The target is Tol-pal system-associated acyl-CoA thioesterase, from Gammaproteobacteria.

Target sequence: MYGVTVSTFALNFRIYYEDTDAGGIVYYVNYLKFMERARTEFLRQYGYEQAKLHEQNVMFVVHSATVEYKKPAKLDDRIDVSVSLSEVKRTYLVFHQLVTLSETGERLCEAKVKVACVTFDSLRPQAIPRDLICKIA

Starting binder sequence: MREEFEFESFEELEEFLKRAAEEGYVLSLTAVLTPDGRVYVKPDDDSPSAEEVLKIVERFAKKLKQ

Predicted complex (target, then binder):
């Protein structure tokens, strides 16, 4: 029996001084920033760029998230930030994201991020474009 | 029974995590970010005990008020 297969996507980041505290340790909050960038590029690979979506009165916003912080990355580390879907609904997506140290594969952070599709002008819930649903499902 | 800690904002959680790292703690915890801006935190089973986390949170709170 095969498990459920979902699209897998990842970005690689170098940890720079601006990402860390005075001791060279990544602030855990910055994992959310890296994960957001990875989700943005995940959608871009299907042709969904944020600025173009806004012109169509479509915006994706974080509704809520559950984040498991395991270990901090350090200055000059490279990390891989994955993106996959755990839920696809009419007005929202739930992403599963994993942050790993590129050199060792060690898990640094794991998250489930609920992202709602809203109108850009009024931030009211709306259906995810069907073209997108067909491409990611 | 493990305790759950509430922060009024993500900025407060950030300061807590920064303080813990500066004191040498490597914390393993789960944070739930809610739509109203509040953050709820629960230490994972394989991290320092809830009592130890409480001591760190208390020092963080006192330092911010000083």
């Amino acid at each position: 029996m095969y498990g459920v297969t979902v699209s897998t996507f990842a970005l690689n980041f170098r940890i720079y001084y601006e990402d860390t505290d005075a001791g060279g340790i990544v602030y855990y909050v910055n994992y959310l920033k890296f994960m957001e960038r990875a989700r943005t590029e995940f959608l871009r690979q299907y042709g969904y760029e944020q600025a173009k979506l806004h012109e169509q009165n479509v915006m994706f916003v974080v509704h809520s998230a559950t984040v498991e912080y395991k270990k901090p990355a350090k200055l000059d580390d490279r990390i891989d930030v994955s993106v996959s879907l755990s839920e696809v609904k009419r007005t929202y997506l739930v992403f599963h994201q994993l942050v790993t140290l590129s050199e060792t594969g060690e898990r640094l952070c794991e998250a489930k991020v609920k992202v709602a599709c809203v109108t850009f002008d009024s931030l009211r819930p709306q259906a995810i474009p069907r073209d997108l649903i067909c491409k990611i499902a | 029974m493990r305790e759950e800690f509430e922060f009024e904002s993500f900025e407060e959680l950030e300061e807590f995590l920064k303080r813990a790292a500066e004191e040498g703690y490597v914390l393993s915890l789960t944070a739930v970010l809610t739509p109203d801006g509040r953050v709820y935190v629960k230490p994972d089973d394989d991290s320092p005990s809830a009592e130890e986390v409480l001591k760190i949170v208390e020092r963080f709170a006192k330092k911010l008020k000083q």

Every structure and every change in binding described here is a computational prediction, not an experimental observation.

What happens when the starting binder takes p.Glu14Asp, p.Ala21Gly, p.Leu27Arg and p.Leu33Glu? It ranks worse, and the starting design remains the current lead. Originally, binder Glu14 rests on target Val29, while binder Leu27 and Leu33 hydrogen-bond through their backbones to target Tyr28 and Ala65. The variant cannot be placed reliably, so there are no new contacts to compare. Aspartate and glycine both suit helices poorly and may unsettle the binder's first helix.

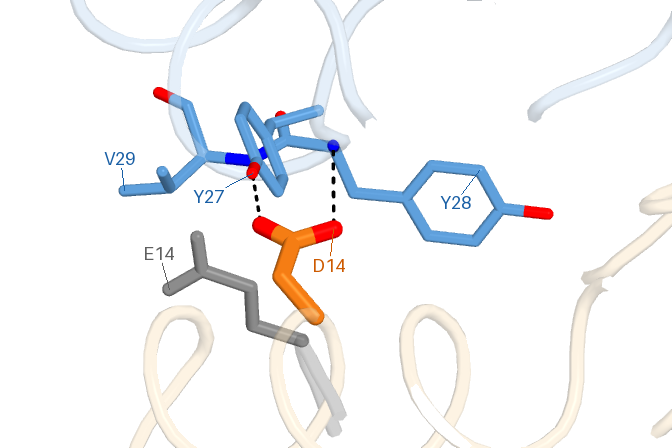
Binder p.Glu14Asp beside target Tyr27, Tyr28 and Val29, with the old side chain gray, the new one orange and target residues blue. The close-ups each come from a single predicted structure, whose polar contacts are dashed; a bond that most other predictions lack is treated as absent in the text.

How do two loop mutations, p.Ser28Met and p.Pro35Leu, fare? The calculation disfavors them, and both are dropped. Binder Ser28 only grazes target Tyr69 and Lys70, whereas binder Pro35 sits against target His63. Losing proline may loosen that loop, but the variant has no dependable pose to confirm this.

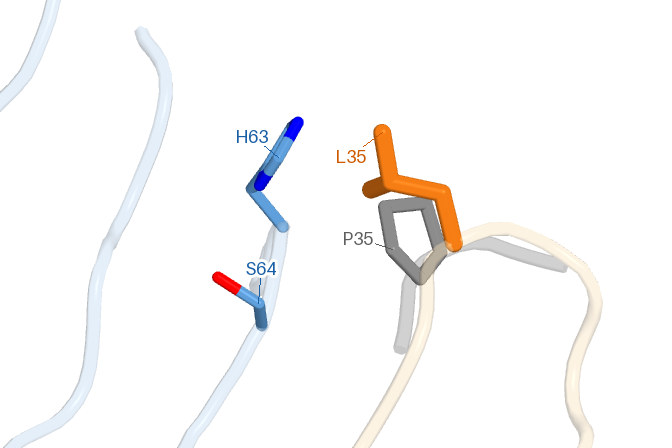
Binder p.Pro35Leu near target His63 and Ser64, with the variant laid onto the earlier design's pose.

What would you expect from p.Phe10Tyr with p.Ser28Ile? Predicted affinity is about the same, so the current lead stands. Binder Tyr10 covers target Val29 and Leu32 as phenylalanine does, suggesting that either ring fits this hydrophobic patch. Binder Ile28 makes fuller contact with target Lys70, but that lysine loses its salt bridge to binder Asp44. The two effects may cancel.

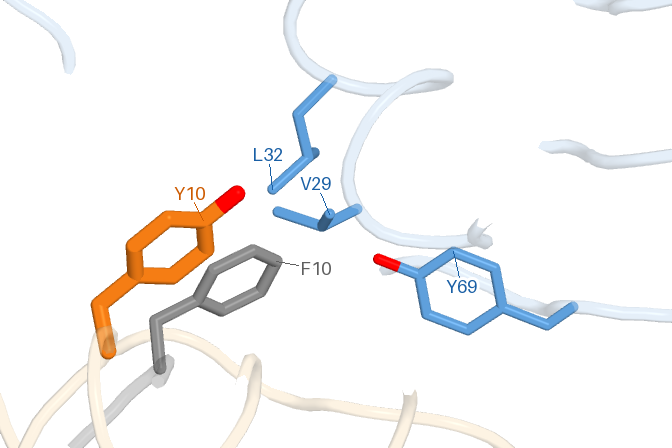
Binder p.Phe10Tyr with target Val29, Leu32 and Tyr69.

And if the first helix receives p.Lys18Arg and p.Ala21Gln? The modelled interface improves, and this becomes the current lead. Binder Arg18 keeps lysine's contact with target Tyr27. Where binder Ala21 hardly reaches target Asp21, glutamine hydrogen-bonds to it and to the backbone of target Ile25 and Val26, while leaning on Tyr27. Binder Glu22 also gains a hydrogen bond to that tyrosine, though binder Phe10 leaves target Val29. Glutamine's amide, both donor and acceptor, plausibly drives the gain, but neither mutation is tested alone.

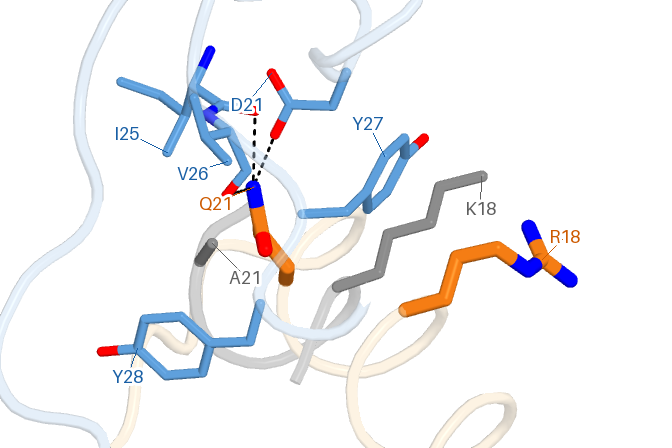
Binder p.Ala21Gln and p.Lys18Arg with target Asp21, Ile25, Val26, Tyr27 and Tyr28.

Where do p.Leu13Tyr, p.Glu14Val, p.Leu29Ile and p.Thr30Glu take us? The ranking hardly moves, and none is kept. Binder position 13, previously without a steady contact, now hydrogen-bonds to target Tyr69, and binder Ile29 holds that tyrosine as leucine does. However, binder Val14 mostly withdraws from target Val29, and binder Glu30, while adding contact with target Thr66, puts a negative charge beside target Glu68. Lost packing and repulsion may offset the new bond.

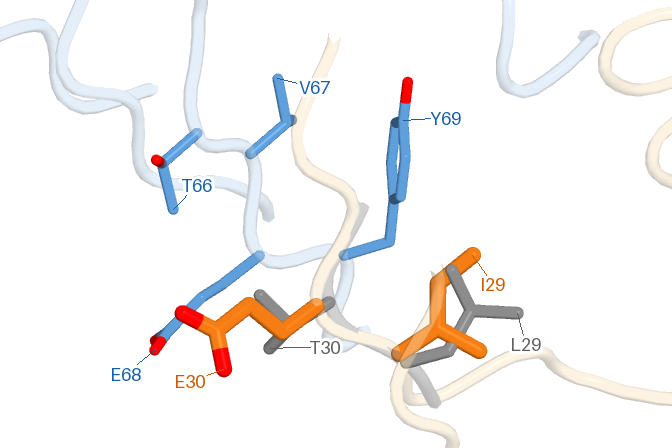
Binder p.Leu29Ile and p.Thr30Glu along target Thr66, Val67, Glu68 and Tyr69.

What comes of p.Phe10Asp, p.Glu14Met, p.Arg18Lys and p.Thr34Ile? The variant is inferior by the score and is set aside. Binder Met14 and Lys18 preserve the contacts with target Val29 and Tyr27, and binder position 34 stays peripheral. Binder Asp10, though, loses the ring's contact with target Leu32, probably because a short, charged side chain suits a hydrophobic surface poorly. Binder Gln21 also loses its hydrogen bonds to target Asp21 and Ile25.

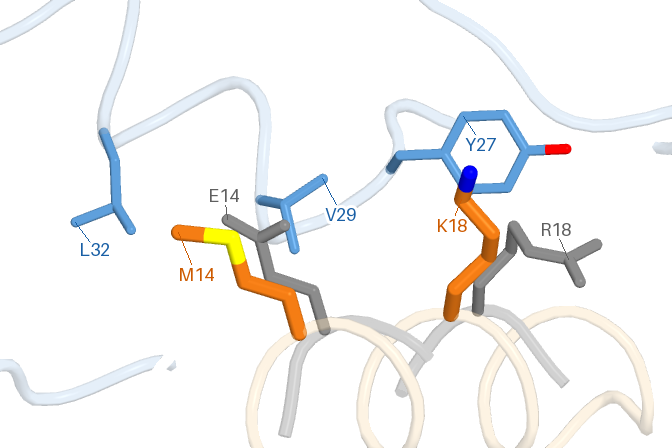
Binder p.Glu14Met and p.Arg18Lys with target Tyr27, Val29 and Leu32.

How does the binder respond to p.Leu17Tyr, p.Thr30Lys, p.Leu33Glu and p.Thr34Asp? Predicted affinity is lower, so nothing carries forward. Binder Tyr17 still meets target Tyr28, and binder Glu33 keeps the backbone bond to target Ala65. Binder Lys30 lies against target Thr66 and Glu68 without forming a salt bridge. Meanwhile, binder Leu29 stops packing against target Tyr69, and binder Asp44 comes near the similarly charged target Glu68. These indirect changes may account for the decline.

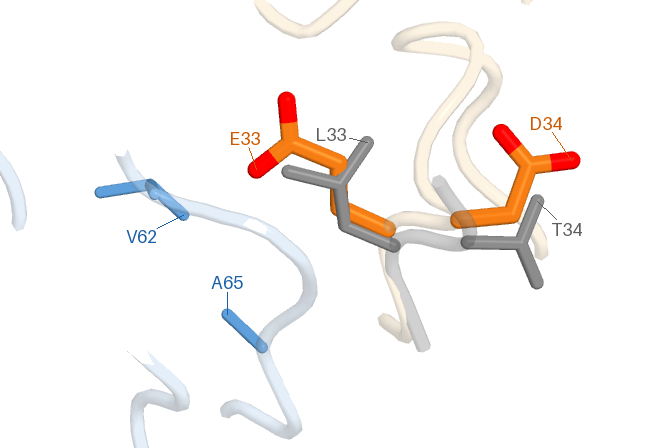
Binder p.Leu33Glu and p.Thr34Asp with target Val62 and Ala65.

What about p.Val26Pro together with p.Asp44Ala? This pair ranks worse and is discarded. Binder Val26 lies against target Tyr28 and Pro72, contacts that proline gives up, and binder Ala44 cannot keep aspartate's salt bridge to target Lys70. The binder shifts, its Leu27 backbone now bonding to target Tyr69 instead of Tyr28. Either a constrained loop or the missing charge could be responsible.

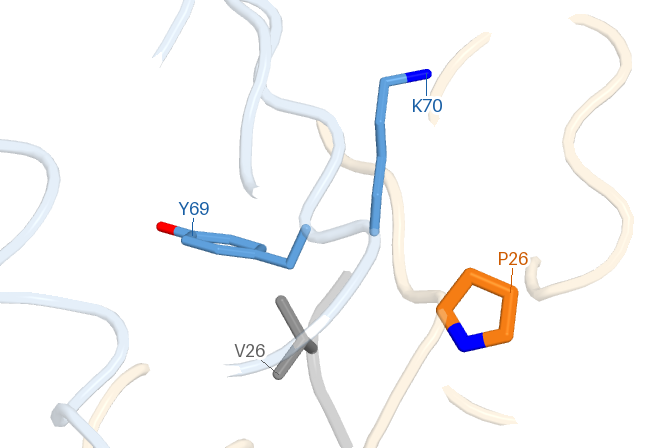
Binder p.Val26Pro near target Tyr69 and Lys70, with the old binder laid onto the new pose.

Which way does a round of p.Ser28Glu and p.Leu29Ile go? It is roughly level by the score, leaving the current lead in place. Binder Glu28, like serine, only brushes target Tyr69 and Lys70, so a nearby opposite charge does not guarantee a salt bridge. Binder Ile29 reproduces leucine's packing and backbone bond with target Tyr69, as one might expect of a similarly sized hydrophobic residue.

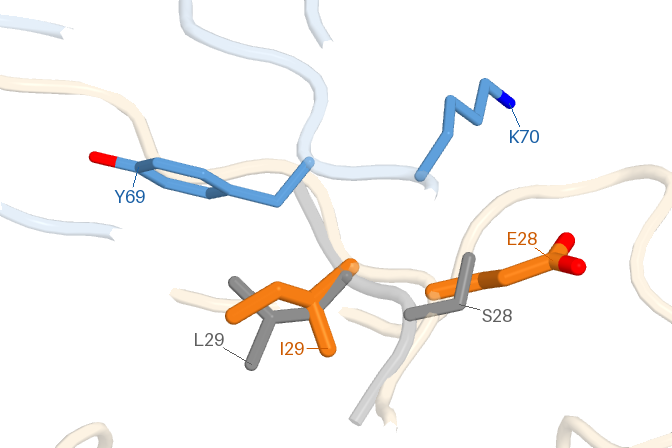
Binder p.Leu29Ile and p.Ser28Glu beside target Tyr69 and Lys70.

What follows from p.Met1Pro, p.Leu13Phe, p.Leu29Ile and p.Thr34Met? Predicted affinity is higher, and all four enter the current lead. Binder Phe13 reaches target Tyr69, where leucine has no lasting contact, and binder Ile29 retains its hold on the same residue. Binder Pro1 stays off the interface and Met34 at its edge. Binder Gln21 adds a hydrogen bond to the backbone of target Tyr28, although binder Arg18 and Glu22 lose contacts with target Tyr27. The new aromatic packing is a likely contributor, but this round does not isolate it.

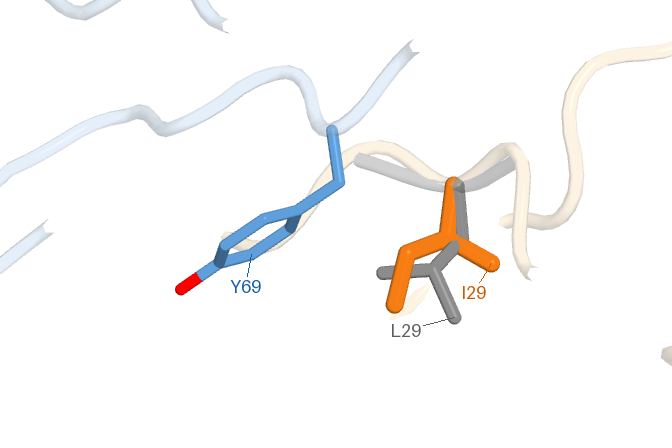
Binder p.Leu29Ile next to target Tyr69.

How would you judge p.Phe10Arg with p.Asp44Ala? The modelled interface deteriorates, and neither is retained. Binder Arg10 makes only glancing contact with target Leu32, again suggesting that a charged residue is a poor substitute for the ring. Binder Asp44 is only loosely engaged in the current lead, and its replacement alanine settles against target Glu68. Binder Thr30 loses contact with that glutamate, while binder Asp46 brings a like charge near it.

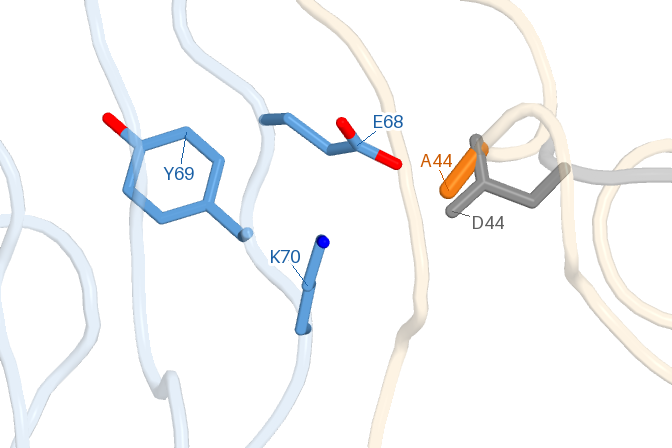
Binder p.Asp44Ala with target Glu68, Tyr69 and Lys70.

What do p.Gln21His, p.Leu27Phe, p.Ser28Phe and p.Ala31Lys do together? The variant ranks far worse and is dropped. In the current lead, binder Gln21 bonds to target Asp21 and the nearby backbone, binder Leu27 engages target Tyr28, and binder Ala31 pairs with target Val67. Bulkier replacements could disturb all these sites, but the variant's placement is too uncertain to tell which matters.

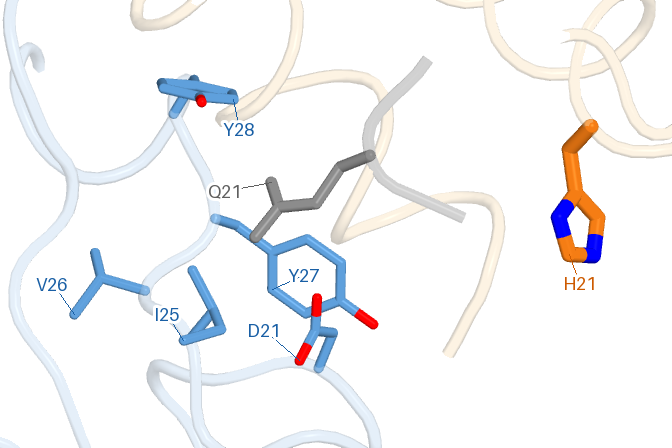
Binder p.Gln21His near target Asp21 and Ile25 through Tyr28, with the variant laid onto the earlier design's pose.

And what of p.Gln21Ala, p.Ala31Leu, p.Leu33Phe and p.Asp44Ser? They are disfavored by the calculation, so the current lead stays. Binder Ala21 touches target Tyr28 but has no amide for glutamine's hydrogen bonds, and binder Ser44 has no steady partner. The strand also slips: binder positions 31 and 33 pair with target Ala65 and His63 instead of Val67 and Ala65. In this shifted pose, binder Phe10 and Phe13 leave target Leu32 and Tyr69, so both polar and hydrophobic losses may contribute.

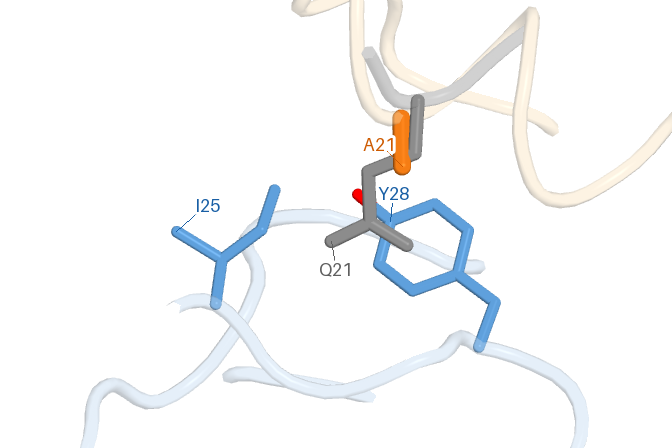
Binder p.Gln21Ala near target Ile25 and Tyr28, with the old binder laid onto the new pose.

Where does a binder with p.Leu27Ile, p.Ile29Lys, p.Leu33Met and p.Pro35Ser land? Its predicted affinity is far lower, and it goes no further. Binder Ile27 keeps the backbone bond to target Tyr28, but binder Lys29 loses both packing and backbone pairing with target Tyr69, which binder Phe13 also leaves. Binder Met33 pairs with target Ser64 instead of Ala65, and binder Ser35 scarcely reaches target His63. A charge at hydrophobic position 29 is a plausible cause, though unproven.

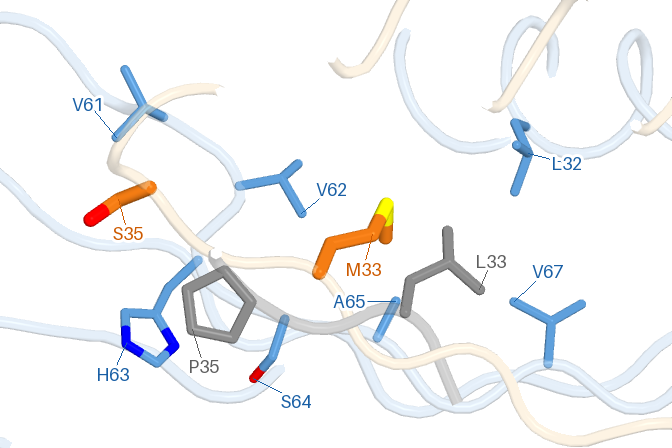
Binder p.Leu33Met and p.Pro35Ser with target Leu32, Val61 through Ala65, and Val67.

What if only the strand changes, through p.Ala31Met and p.Leu33His? The result is inferior by the score and is not kept. Binder Met31 lays its side chain on target Val67, but its backbone bond moves from there to target Ala65, leaving binder His33 without a stable contact. Binder Phe13 and Gln21 lose target Tyr69 and Asp21, respectively. A larger residue at binder position 31 again accompanies altered pairing, suggesting that alanine helps keep the strands aligned.

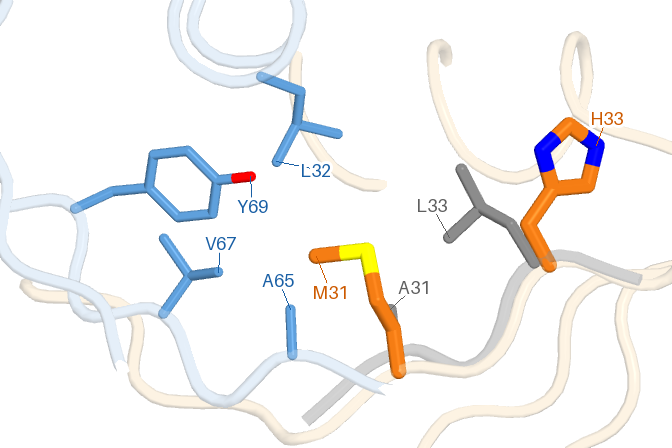
Binder p.Ala31Met and p.Leu33His near target Leu32, Ala65, Val67 and Tyr69, with the old binder laid onto the new pose.

How do two tyrosines, p.Ser28Tyr and p.Leu33Tyr, compare? The calculation has no clear preference, and the current lead holds. Binder Tyr33 keeps the backbone bond to target Ala65, nestles against target Leu32, Ala65 and Val67, and hydrogen-bonds to target Tyr69. Binder Tyr28 leans on target Lys70. Yet binder Phe10 loses target Leu32 and binder Gln21 loses target Asp21, so the new contacts appear to replace old ones without adding much.

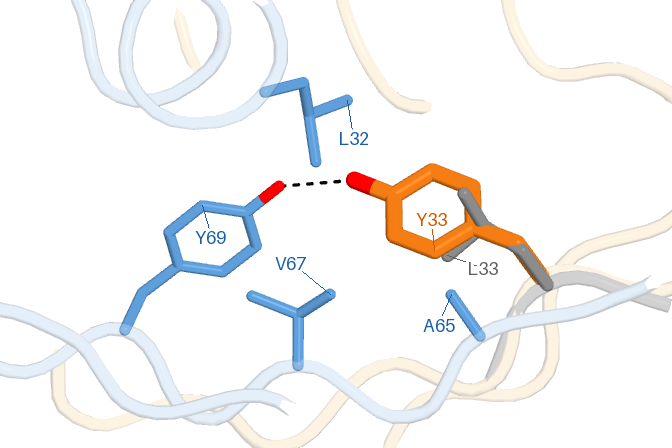
Binder p.Leu33Tyr among target Leu32, Ala65, Val67 and Tyr69.

What is your guess for p.Phe10Tyr with p.Leu33Ala? The pair ranks worse and is left behind. Binder Tyr10 still contacts target Leu32, and binder Ala33 still pairs with target Ala65, so the contacts do not explain the result. Since p.Phe10Tyr appears in an earlier neutral round, the loss of leucine's bulk is the likelier suspect, but that is an inference.

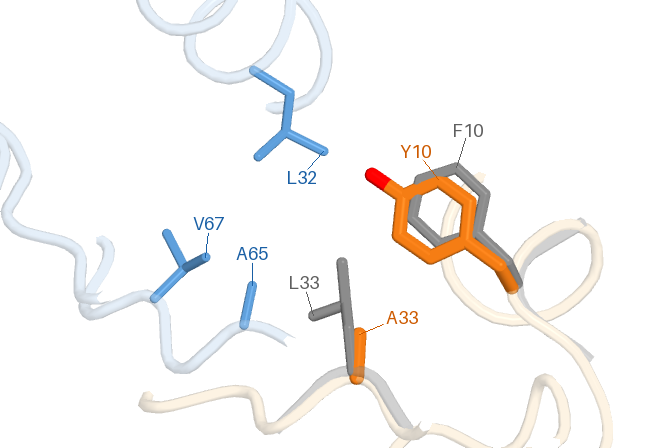
Binder p.Leu33Ala and p.Phe10Tyr with target Leu32, Ala65 and Val67.

What results from p.Gln21Lys, p.Thr30Val, p.Ala31Tyr and p.Leu33Asn? Predicted affinity is essentially unchanged, and none is adopted. Binder Lys21 trades glutamine's hydrogen bonds for a salt bridge to target Asp21. The strand slides, with binder Val30 on target Thr66, and binder Tyr31 and Asn33 pairing with target Ala65 and His63. Binder Phe10 and Phe13 leave target Leu32 and Tyr69, but binder Leu17 takes up both, which may help this different pose break even.

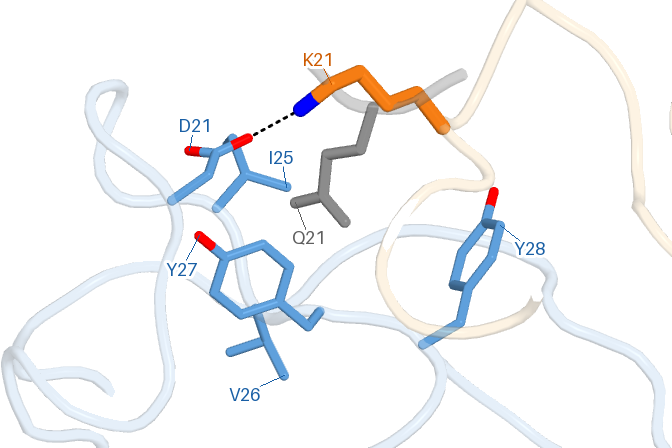
Binder p.Gln21Lys with target Asp21, Ile25, Val26, Tyr27 and Tyr28.

How do p.Ser49Asp and p.Lys63Glu fare? The variant is superior by the score and becomes the current lead. Neither binder position 49, in a loop, nor 63, in the second helix, has a steady target contact before or after. Elsewhere, binder Arg18 gains target Val29 and binder Glu22 regains its hydrogen bond to target Tyr27, while some packing against target Tyr28 and Asp21 is lost. The added negative charge may act indirectly, but direct contacts do not explain the gain.

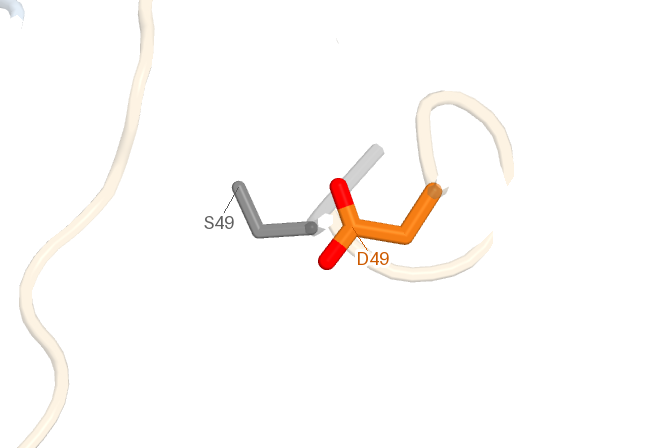
Binder p.Ser49Asp, with the old binder laid onto the new pose and no target residue close enough to draw.

This design is the best overall and ranks far better than the start. It carries p.Met1Pro, p.Leu13Phe, p.Lys18Arg, p.Ala21Gln, p.Leu29Ile, p.Thr34Met, p.Ser49Asp and p.Lys63Glu, and its interface is predicted with confidence.

Final binder sequence: PREEFEFESFEEFEEFLRRAQEEGYVLSITAVLMPDGRVYVKPDDDSPDAEEVLKIVERFAKELKQ

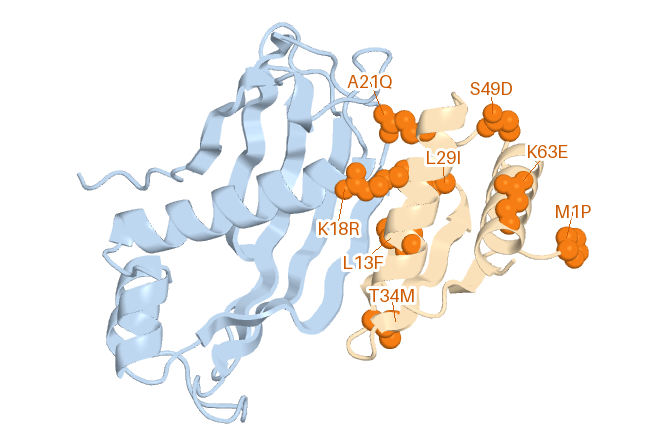
The whole final complex, with the target pale blue, the binder pale orange and side chains that differ from the start as orange spheres.

So what does this target want from a binder? The predictions favor a strand whose positions 29, 31 and 33 pair backbone to backbone with target Tyr69, Val67 and Ala65. They favor leucine or isoleucine at 29, a small alanine at 31, and leucine at 33, where tyrosine is also tolerated. In the flanking loops, binder Val26, Leu27 and Pro35 meet target Pro72, Tyr28 and His63.

On the binder's first helix, the predictions favor aromatic rings at 10 and 13 against target Leu32 and Tyr69, leucine at 17 against target Tyr28 and Val29, and glutamine at 21 to bond with target Asp21 and the nearby backbone. Binder Arg18 and Glu22 attend to target Tyr27, while away from the helix, binder Asp44 and Asp46 form salt bridges with target Lys70.

The calculation tends to disfavor designs with a charge at binder position 10 or 29, alanine at 44, or a bulky residue at 31 that can shift the strand. Because the mutations always come in groups, each of these preferences is inferred from predicted outcomes of combinations.